# Reading the interface of a minibinder against a bacterial HEPN domain protein

The target is a bacterial Cthe-2314-like HEPN domain-containing protein, and the sequence here may be just one domain of it.

Target sequence: MNEDPGVLAPSDAAIDEYQFYRQGVGFHLAHALTWLDQLSFAVELLTNYDYSKKISASRADHLIYNIENYLVRVNAAYDRALQLVNSVFHLCVHEEHVTHGVIVTNTKVQHRPTVVAKLKALRKILDAYSQDRHTIIHKHSLLDAKMRRIELFYQDAILDAMPAEKRANLKAFRATYLREFVVAKKQEFSNFNAKLALAVQDLFDVLAVEYTFQKAQFKARGF

The binder is a 64-residue miniprotein, with two helices joined by a loop.

Starting binder: MSPFASPEEEERFIRRQDRRRRRIIVRAAIRFFRPIFADGGGHPEVDRFLRALQRFFRARYRPL

Co-folded model of the target and the binder:
């Protein structure tokens, strides 16, 4: 089949370097915002889920999955912030090489010490959960004693092995135990999300200053 | 034991925290998007893309 090579007209509205930069910043800003929104969604999943006839997972299984998912997403939030900084400063570091050390030691970034300060403040907040990132990945089975106890209480084999007259007591106890744990986690993660938002606000405000500077530099170059 | 008397009270707490988070982020995002759009849009495809992104976040983040 002969495709017309000259029919690049639909894409001949070429994106120059400034427009590519502008689009890239917008993309990474949106990515950072979406990821933060996902942390809120993860908290919603800790509430009101009824495992009964929708999936073959216990309430404990679902709770553990969502807590672990939240913790993993917290780690990714900092990486998204670093990608945004990379784009705003027009560093053009390859995505796979964008790390805390590479970004904060970059001379262009160093010329704005407020950006470095806000990145470090953001990382410190996220380190409340990510200082155990390696141990979380390798030791998810380490979930605190309460999580392990919840997991045990919701195994059918344990319930079925109990005398019938004691099963109602176990069901009531485990339901209360789970509810109290869920409430505590929702409160903890909701408060963390609010604290994180303040650090993100501070970072965004200082990055907007650099964006304005970069735009001025592009305009001076004739864009 | 539970700080919430009911599932409805729990949902209200979560929504309140989410509103606070959204208000903070939306205000910061709008301040960031403002200089991106101040150029008046030199490229129709880029402007369309950025405008779609801005609309998406205004719809998901409650207006101030």
């Amino acid at each position: 089949m002969n495709e017309d090579p000259g029919v690049l007209a639909p894409s001949d509205a070429a994106i120059d370097e400034y427009q590519f930069y502008r689009q890239g910043v917008g993309f990474h800003l949106a990515h950072a915002l979406t990821w933060l929104d996902q942390l809120s969604f993860a908290v919603e999943l800790l509430t009101n889920y009824d495992y009964s006839k929708k999936i073959s997972a216990s309430r404990a299984d679902h709770l553990i999955y969502n807590i672990e998912n939240y913790l993993v997403r917290v780690n990714a939030a900092y990486d998204r912030a670093l990608q945004l900084v990379n784009s705003v400063f027009h560093l053009c570091v390859h995505e796979e090489h964008v790390t805390h050390g590479v970004i904060v030691t970059n001379t262009k970034v160093q010329h704005r010490p407020t950006v470095v300060a806000k990145l470090k403040a953001l990382r410190k907040i996220l380190d409340a959960y990510s200082q155990d990132r390696h141990t979380i990945i390798h030791k998810h089975s380490l979930l605190d004693a309460k999580m392990r106890r919840i997991e045990l209480f919701y195994q059918d084999a344990i319930l079925d092995a109990m005398p019938a007259e004691k099963r109602a007591n176990l069901k009531a106890f485990r339901a209360t135990y789970l509810r109290e744990f869920v409430v505590a986690k929702k409160q903890e993660f909701s408060n963390f999300n609010a604290k994180l938002a303040l650090a993100v606000q501070d970072l965004f405000d200082v990055l907007a200053v650099e964006y304005t500077f970069q735009k001025a530099q592009f305009k001076a170059r004739g864009f | 034991m539970s700080p919430f008397a009911s599932p409805e009270e729990e949902e209200r707490f979560i929504r309140r925290q989410d509103r606070r988070r959204r208000r903070i982020i939306v205000r910061a995002a709008i301040r960031f998007f403002r200089p991106i759009f101040a150029d008046g849009g030199g490229h129709p495809e880029v402007d369309r893309f950025l405008r779609a992104l801005q609309r998406f976040f205004r719809a998901r983040y409650r207006p101030l």

The site is mostly helical, spanning roughly target Tyr18 to Glu44 and Val183 to Lys219, plus a loop around Ile15. It mixes hydrophobic side chains such as Leu29, Leu33 and Phe204 with charged ones such as Arg22, Asp37 and Asp205.

Every structure and outcome below reflects how a predictive model sees the interface, and none is a laboratory measurement. Each mutant is made from, and compared with, the best design so far, which I call the incumbent.

## M1N

Binder Met1, at the start of the N-terminal loop, rests against target Glu180. With M1N, the binder likely ranks below the incumbent. Asn1 finds no lasting partner, and along the first helix binder Gln17 loses its hydrogen bond to target Asn191 while binder Arg21 trades Ser40 for Ser190. The long methionine may help position this end of the binder, and it stays.

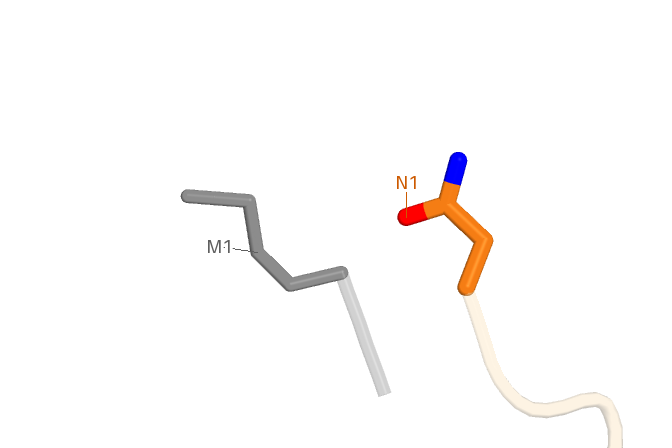
M1N with the old binder laid onto the new pose; close-ups show the old side chain in gray, the new in orange and target residues in blue, though none is near enough here. These views use one predicted model apiece and draw its polar contacts as dashes; a bond that most other predictions lack is treated as absent in the text.

## F37R

Binder Phe37 ends the first helix and only grazes target Arg22. The F37R variant looks, in the prediction, like a far worse binder than the incumbent. The model cannot place it with confidence, so there are no new contacts to read. Putting a positive charge near a target arginine could be the trouble, or the ring may support the binder's own fold.

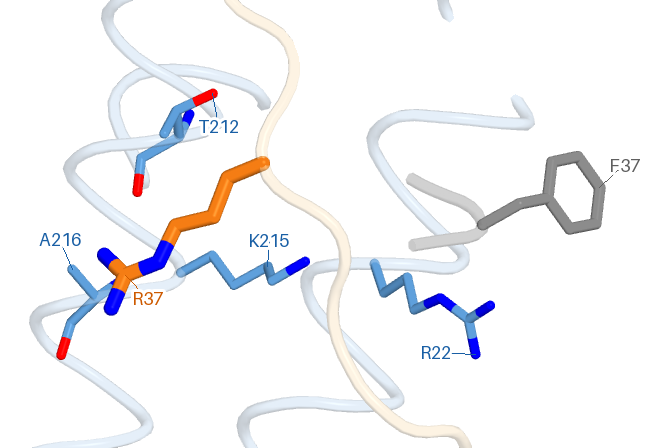
F37R laid onto the earlier design's pose, with target Arg22, Thr212, Lys215 and Ala216.

## R60Q

Binder Arg60, late in the second helix, forms a salt bridge with target Asp37. Here is the computed call for R60Q: binding is sharply down. The shorter, neutral glutamine hardly reaches Asp37, and binder His43 lets go of target Ala13. The binder's own Arg22 picks up a salt bridge to Asp37, apparently without making good the loss. I infer that the second helix needs its own charged anchor here.

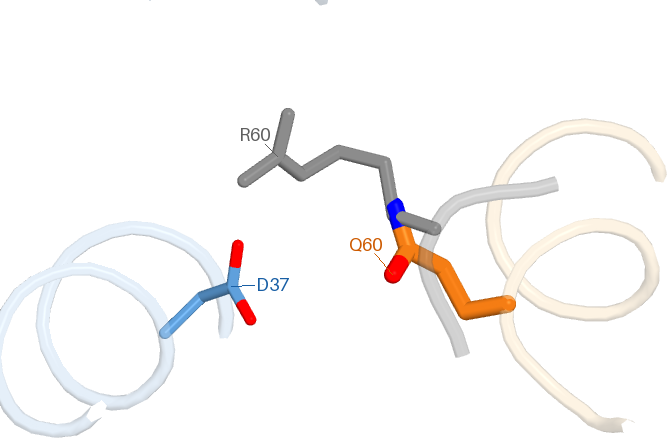
R60Q beside target Asp37.

## L50W

Binder Leu50, midway along the second helix, lies against target Arg22. What L50W produces, where the target is concerned, is much weaker predicted binding. No reliable pose emerges. A leucine can nestle against the aliphatic stem of an arginine, whereas a rigid indole probably needs more room than this spot offers.

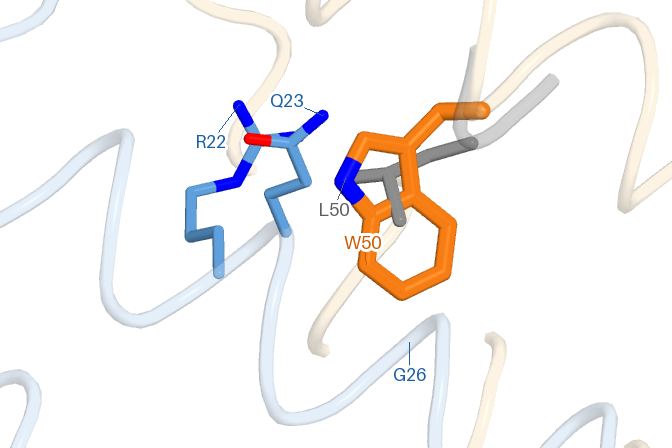
L50W with target Arg22, Gln23 and Gly26.

## H43M

Binder His43, in the connecting loop, hydrogen-bonds to the backbone of target Ala13 and Ala14 and packs against Ala13, Ile15 and Gln19. On the matter of H43M, modelled binding suffers badly, and the docking becomes uncertain. Methionine offers greasy surface but cannot replace the ring's hydrogen bonds, which may be what fastens the two loops together.

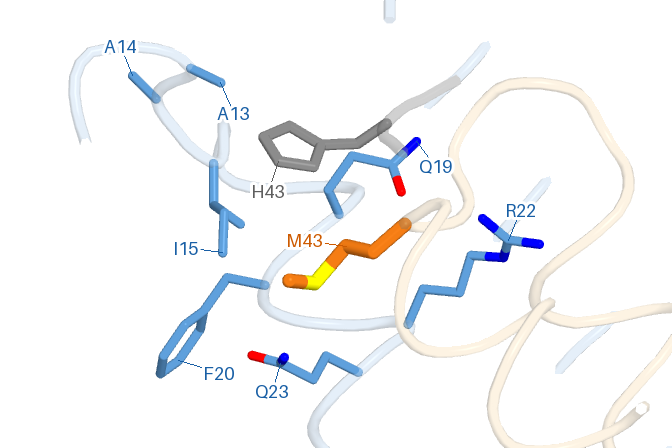
H43M laid onto the earlier design's pose, with target Ala13, Ala14, Ile15, Gln19 and their neighbors.

## E45Y

Binder Glu45, near the start of the second helix, just brushes target Pro10. With E45Y, the binder likely ranks far below the incumbent, and the model settles on no trustworthy arrangement. So faint a contact does not explain so large a drop. Acidic residues often stabilize a helix's N-terminal turn, so the cost may lie within the binder. The starting design is still the incumbent.

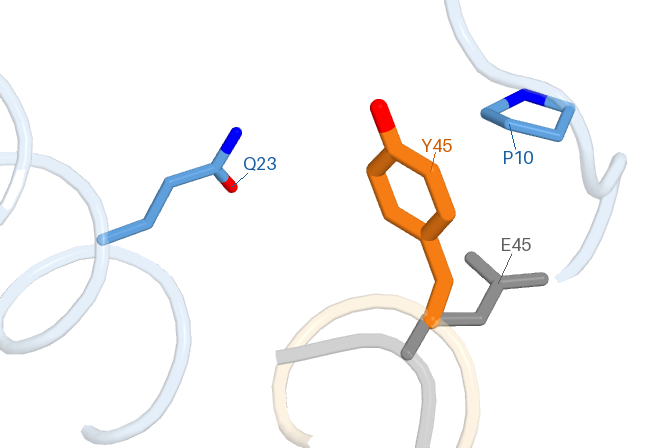
E45Y with target Pro10 and Gln23.

## R21A

Binder Arg21, in the first helix, makes a salt bridge to target Asp37, hydrogen-bonds to Ser40 and packs against Asn193 and Ala197. The R21A variant looks like a better predicted binder than the incumbent, and replaces it.

Ala21 only skims target Asn193, Ala194 and Ala197. However, binder Gln17 and Asp18 now hydrogen-bond to target Ser190, and Gln17 also packs on Ala194. Removing the bulky arginine seems to let the helix seat more comfortably. Set beside R60Q, this suggests that salt bridges to the same aspartate can have very different value.

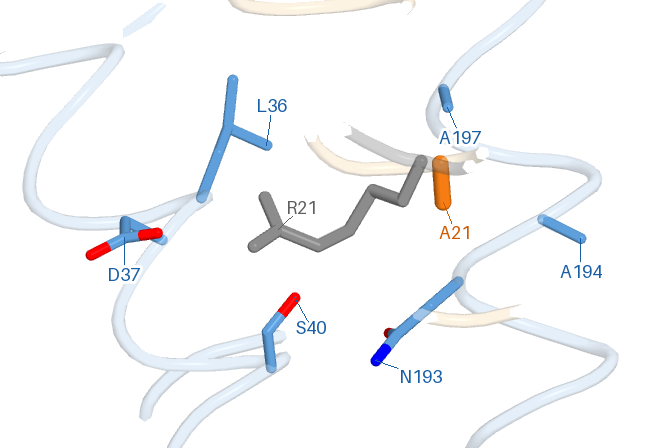
R21A with target Leu36, Asp37, Ser40, Asn193, Ala194 and Ala197.

## I24V

Binder Ile24, about a turn further along, packs against target Ala197 and Gln201. The predicted call for I24V is that binding is flat. Valine keeps both partners, suggesting that isoleucine's extra carbon is dispensable. A new salt bridge from binder Arg22 to target Glu44 brings no net gain, and the incumbent keeps Ile24.

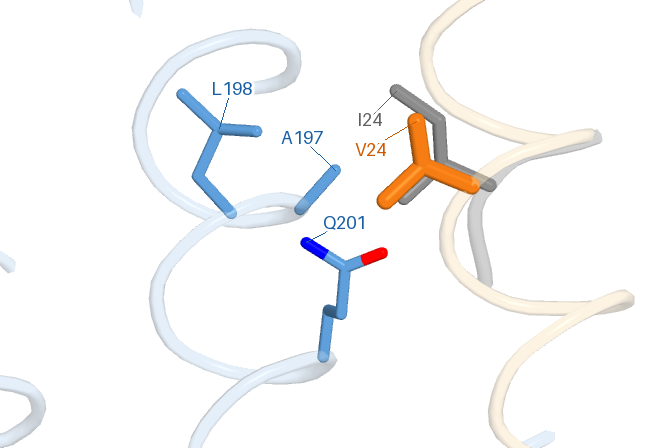
I24V with target Ala197, Leu198 and Gln201.

## I25F

Binder Ile25 sits against a hydrophobic patch of target Leu36, Ala197 and Val200. What I25F produces is weaker binding, according to the model. The ring reaches Leu33 and keeps Leu36 and Val200, but leaves Ala197. Binder Asp18 moves from target Ser190 to Ser40, close to the like charge of Glu44, and binder Arg22 switches from Asp37 to Glu44. The flat ring probably fits this patch less well than a branched chain.

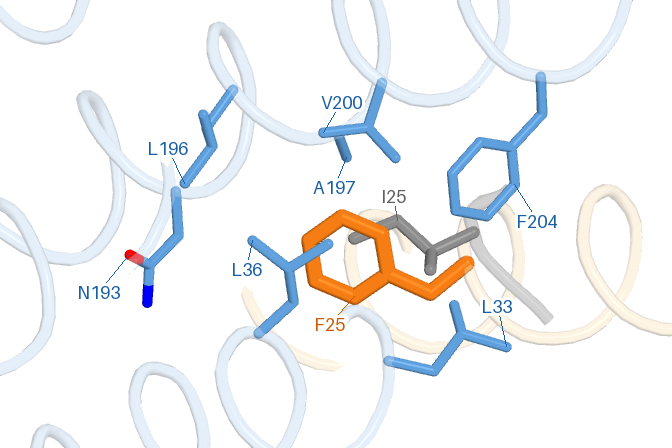
I25F among target Leu33, Leu36, Ala197, Val200 and Phe204.

## F37R on the Ala21 binder

The same mutation now comes on the incumbent carrying R21A, where binder Phe37 still makes only glancing contact with target Arg22. As for F37R in this setting, predicted binding suffers.

This time there is a pose to read, and it has shifted. Arg37 holds nothing steadily, binder Phe32 leaves target Val25, and binder Pro35 loses Tyr211 and Lys215. New hydrogen bonds from binder Asp39 to target Arg22 and Tyr211 do not appear to compensate. Both backgrounds suggest that Phe37 helps hold this corner in place.

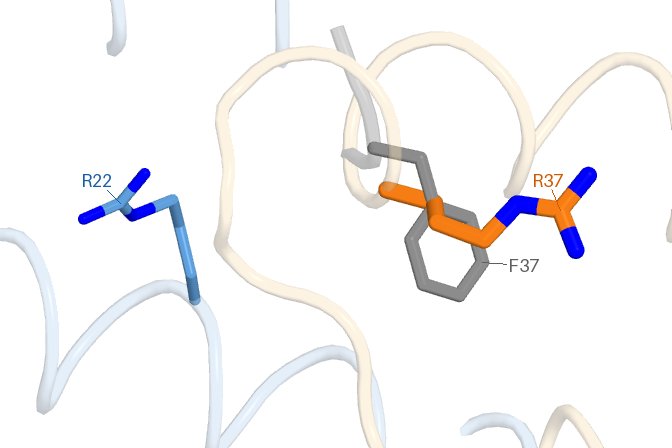
F37R on the Ala21 binder, beside target Arg22.

## I24A

Back at binder Ile24, which leans on target Ala197 and Gln201, the side chain is now cut to a methyl group. With I24A, the binder likely ranks below the incumbent. Alanine loses Ala197 and scarcely meets Gln201. Given the valine result, the position seems to need at least a small branched side chain to span the gap.

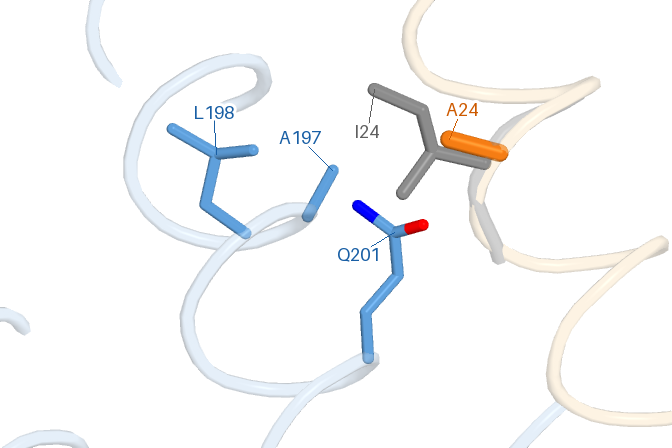
I24A with target Ala197, Leu198 and Gln201.

## F49I

Binder Phe49, on the second helix, lies against target Gln23 and Phe27. In the model, the F49I variant looks like neither a better nor a worse binder than the incumbent. Ile49 makes no persistent target contact, while binder Arg22 gains a salt bridge to target Glu44. Either the aromatic packing contributes little or that gain offsets it. Phe49 is retained.

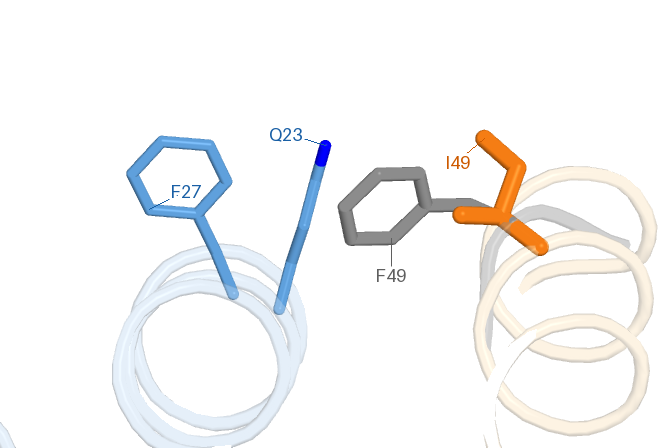
F49I with target Gln23 and Phe27.

## F33P

Binder Phe33, within the first helix, packs against target Leu29. The computed call for F33P is that binding is steeply down, with no dependable pose. Proline removes the ring and also lacks the backbone NH needed for helical hydrogen bonding. A distorted helix is plausible, so this mutant cannot tell us what the ring alone is worth.

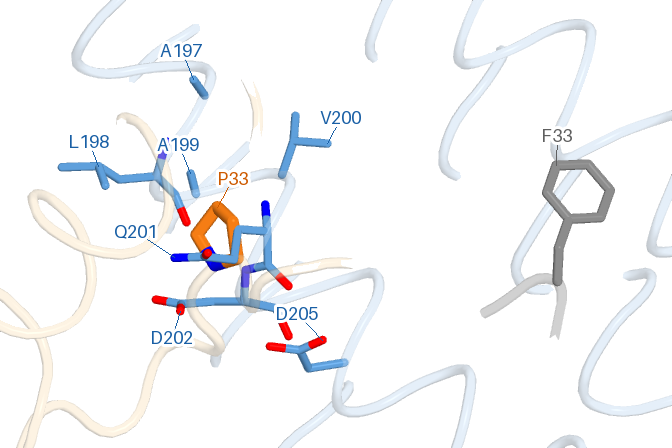
F33P laid onto the earlier design's pose, with target Ala197 through Asp202 and Asp205.

## I25L

Here binder Ile25, on target Leu36, Ala197 and Val200, is exchanged for its isomer. What I25L produces is essentially unaltered predicted binding, so Ile25 stays. Leucine keeps all those partners. Binder Asp18 again moves from target Ser190 toward Ser40 and Glu44, so that shift alone is unlikely to explain the phenylalanine result. Side-chain size and shape are the better candidates.

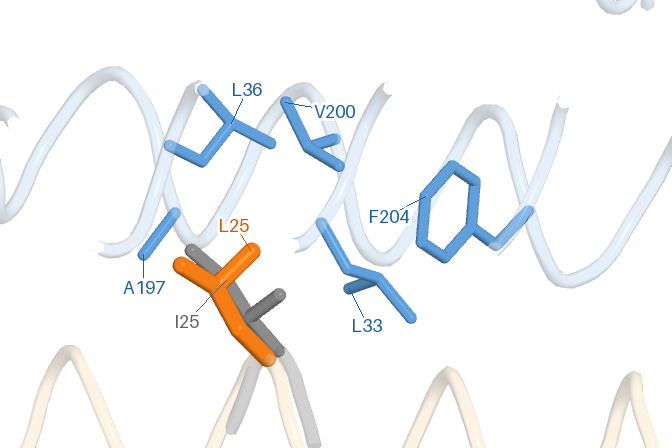
I25L among target Leu33, Leu36, Ala197, Val200 and Phe204.

## E10Q

Binder Glu10, early in the first helix, packs against target Val183. On the matter of E10Q, modelled binding improves, and this mutant, carrying R21A as well, becomes the incumbent. Gln10 keeps Val183 and adds a hydrogen bond to target Gln187, against which binder Phe4 now also packs. The amide has nearly the same shape as the carboxylate, but it can donate a hydrogen bond and is probably cheaper to bury beside a valine.

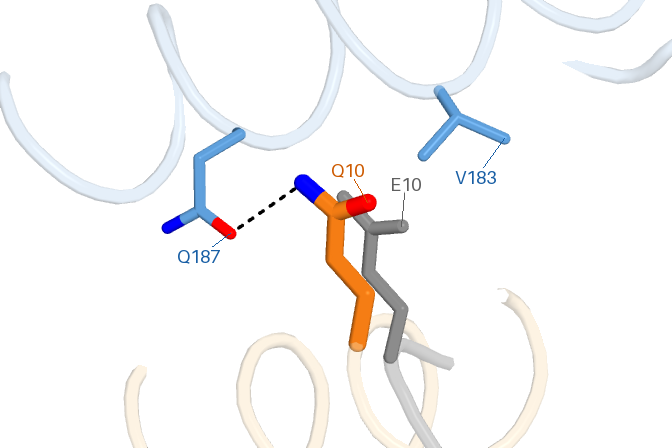
E10Q with target Val183 and Gln187.

## A28M

Binder Ala28, in the first helix, faces target Gln201 and Phe204. With A28M, the binder likely ranks below the incumbent. Methionine keeps those contacts and adds Leu33 and Val200, but binder Gln17 loses its hydrogen bonds to target Ser190 and its packing on Ala194. My reading is that the larger side chain nudges the helix out of its seat, trading polar contacts further along for local packing.

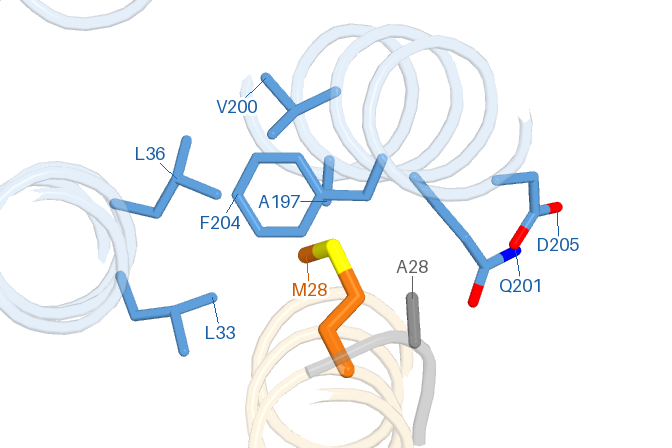
A28M with target Leu33, Val200, Gln201, Phe204 and their neighbors.

## V46Q

Binder Val46, early in the second helix, tucks against target Ile15, Gln19 and Gln23. The V46Q variant looks like a worse predicted binder than the incumbent. Glutamine retains only Gln23, and other contacts loosen too: binder His43 from target Gln19, Leu50 from target Arg22, and Phe57 from target Ala30. A compact nonpolar residue probably lets this whole helix lie closer.

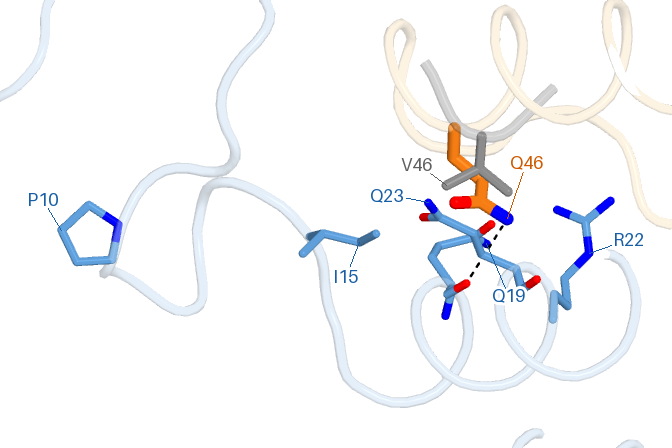
V46Q with target Pro10, Ile15, Gln19, Arg22 and Gln23.

## P63R

Binder Pro63, at the end of the second helix, has no stable contact with the target. The predicted call for P63R is that binding is up, and it becomes the incumbent.

Arg63 only brushes target Asp37. Elsewhere, binder Arg22 moves from Asp37 to Glu44, binder Ile36 gains target Val25, and the backbone of binder Phe37 hydrogen-bonds to target Arg22, while binder Phe33 leaves Leu33. The direct contact is too slight to account for the gain. A more regular helix end or added positive charge near an acidic surface could each contribute.

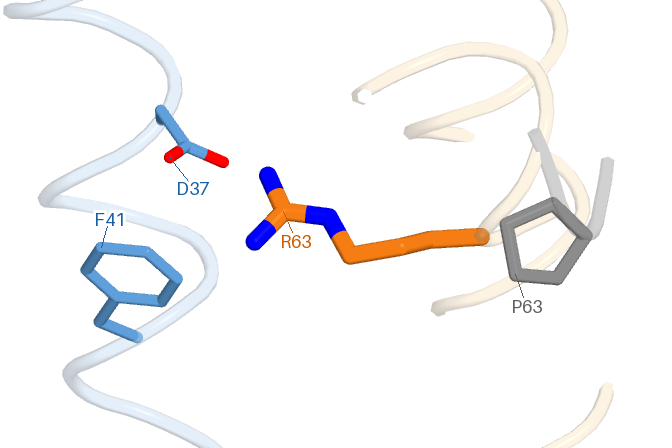
P63R with target Asp37 and Phe41.

## What this target wants from a binder

The best design overall carries E10Q, R21A and P63R. It is predicted to bind far better than the start, with a confidently modelled interface.

Final binder: MSPFASPEEQERFIRRQDRRARRIIVRAAIRFFRPIFADGGGHPEVDRFLRALQRFFRARYRRL

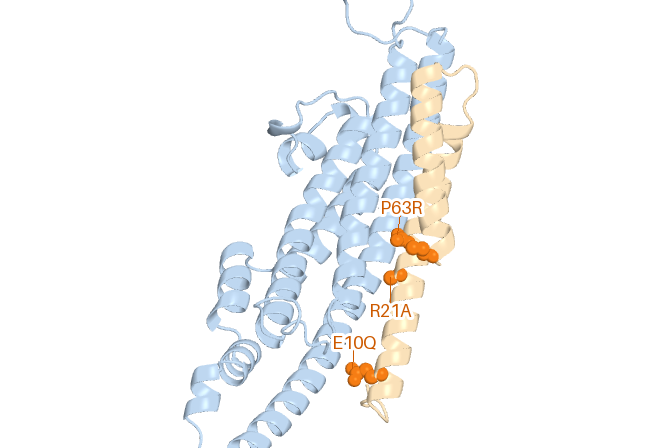
The final complex, with the target in pale blue, the binder in pale orange and the side chains that differ from the start as orange spheres.

The predictions favor a first helix that lies close to the target. That means alanine at binder positions 21 and 28, isoleucine or valine at 24, and isoleucine or leucine at 25. Binder Phe32, never mutated, sits in a broad hydrophobic patch including target Leu29, Phe204 and Leu207. At the N-terminal end, binder Gln10 and Gln17 supply neutral hydrogen bonds to target Gln187, Ser190 and Asn191, and methionine is preferred to asparagine at position 1.

Across the loop and second helix, the predictions favor binder His43 against the target's loop backbone, compact hydrophobic residues at 46 and 50, and Arg60 paired with target Asp37. Arginine is preferred to proline at 63, while position 49 tolerates isoleucine.

They disfavor extra bulk at binder positions 25, 28 and 50, trimming 24 to alanine, and proline at 33. They also argue for caution with binder Phe37 and Glu45, which hardly touch the target yet prove costly to replace with arginine and tyrosine, respectively.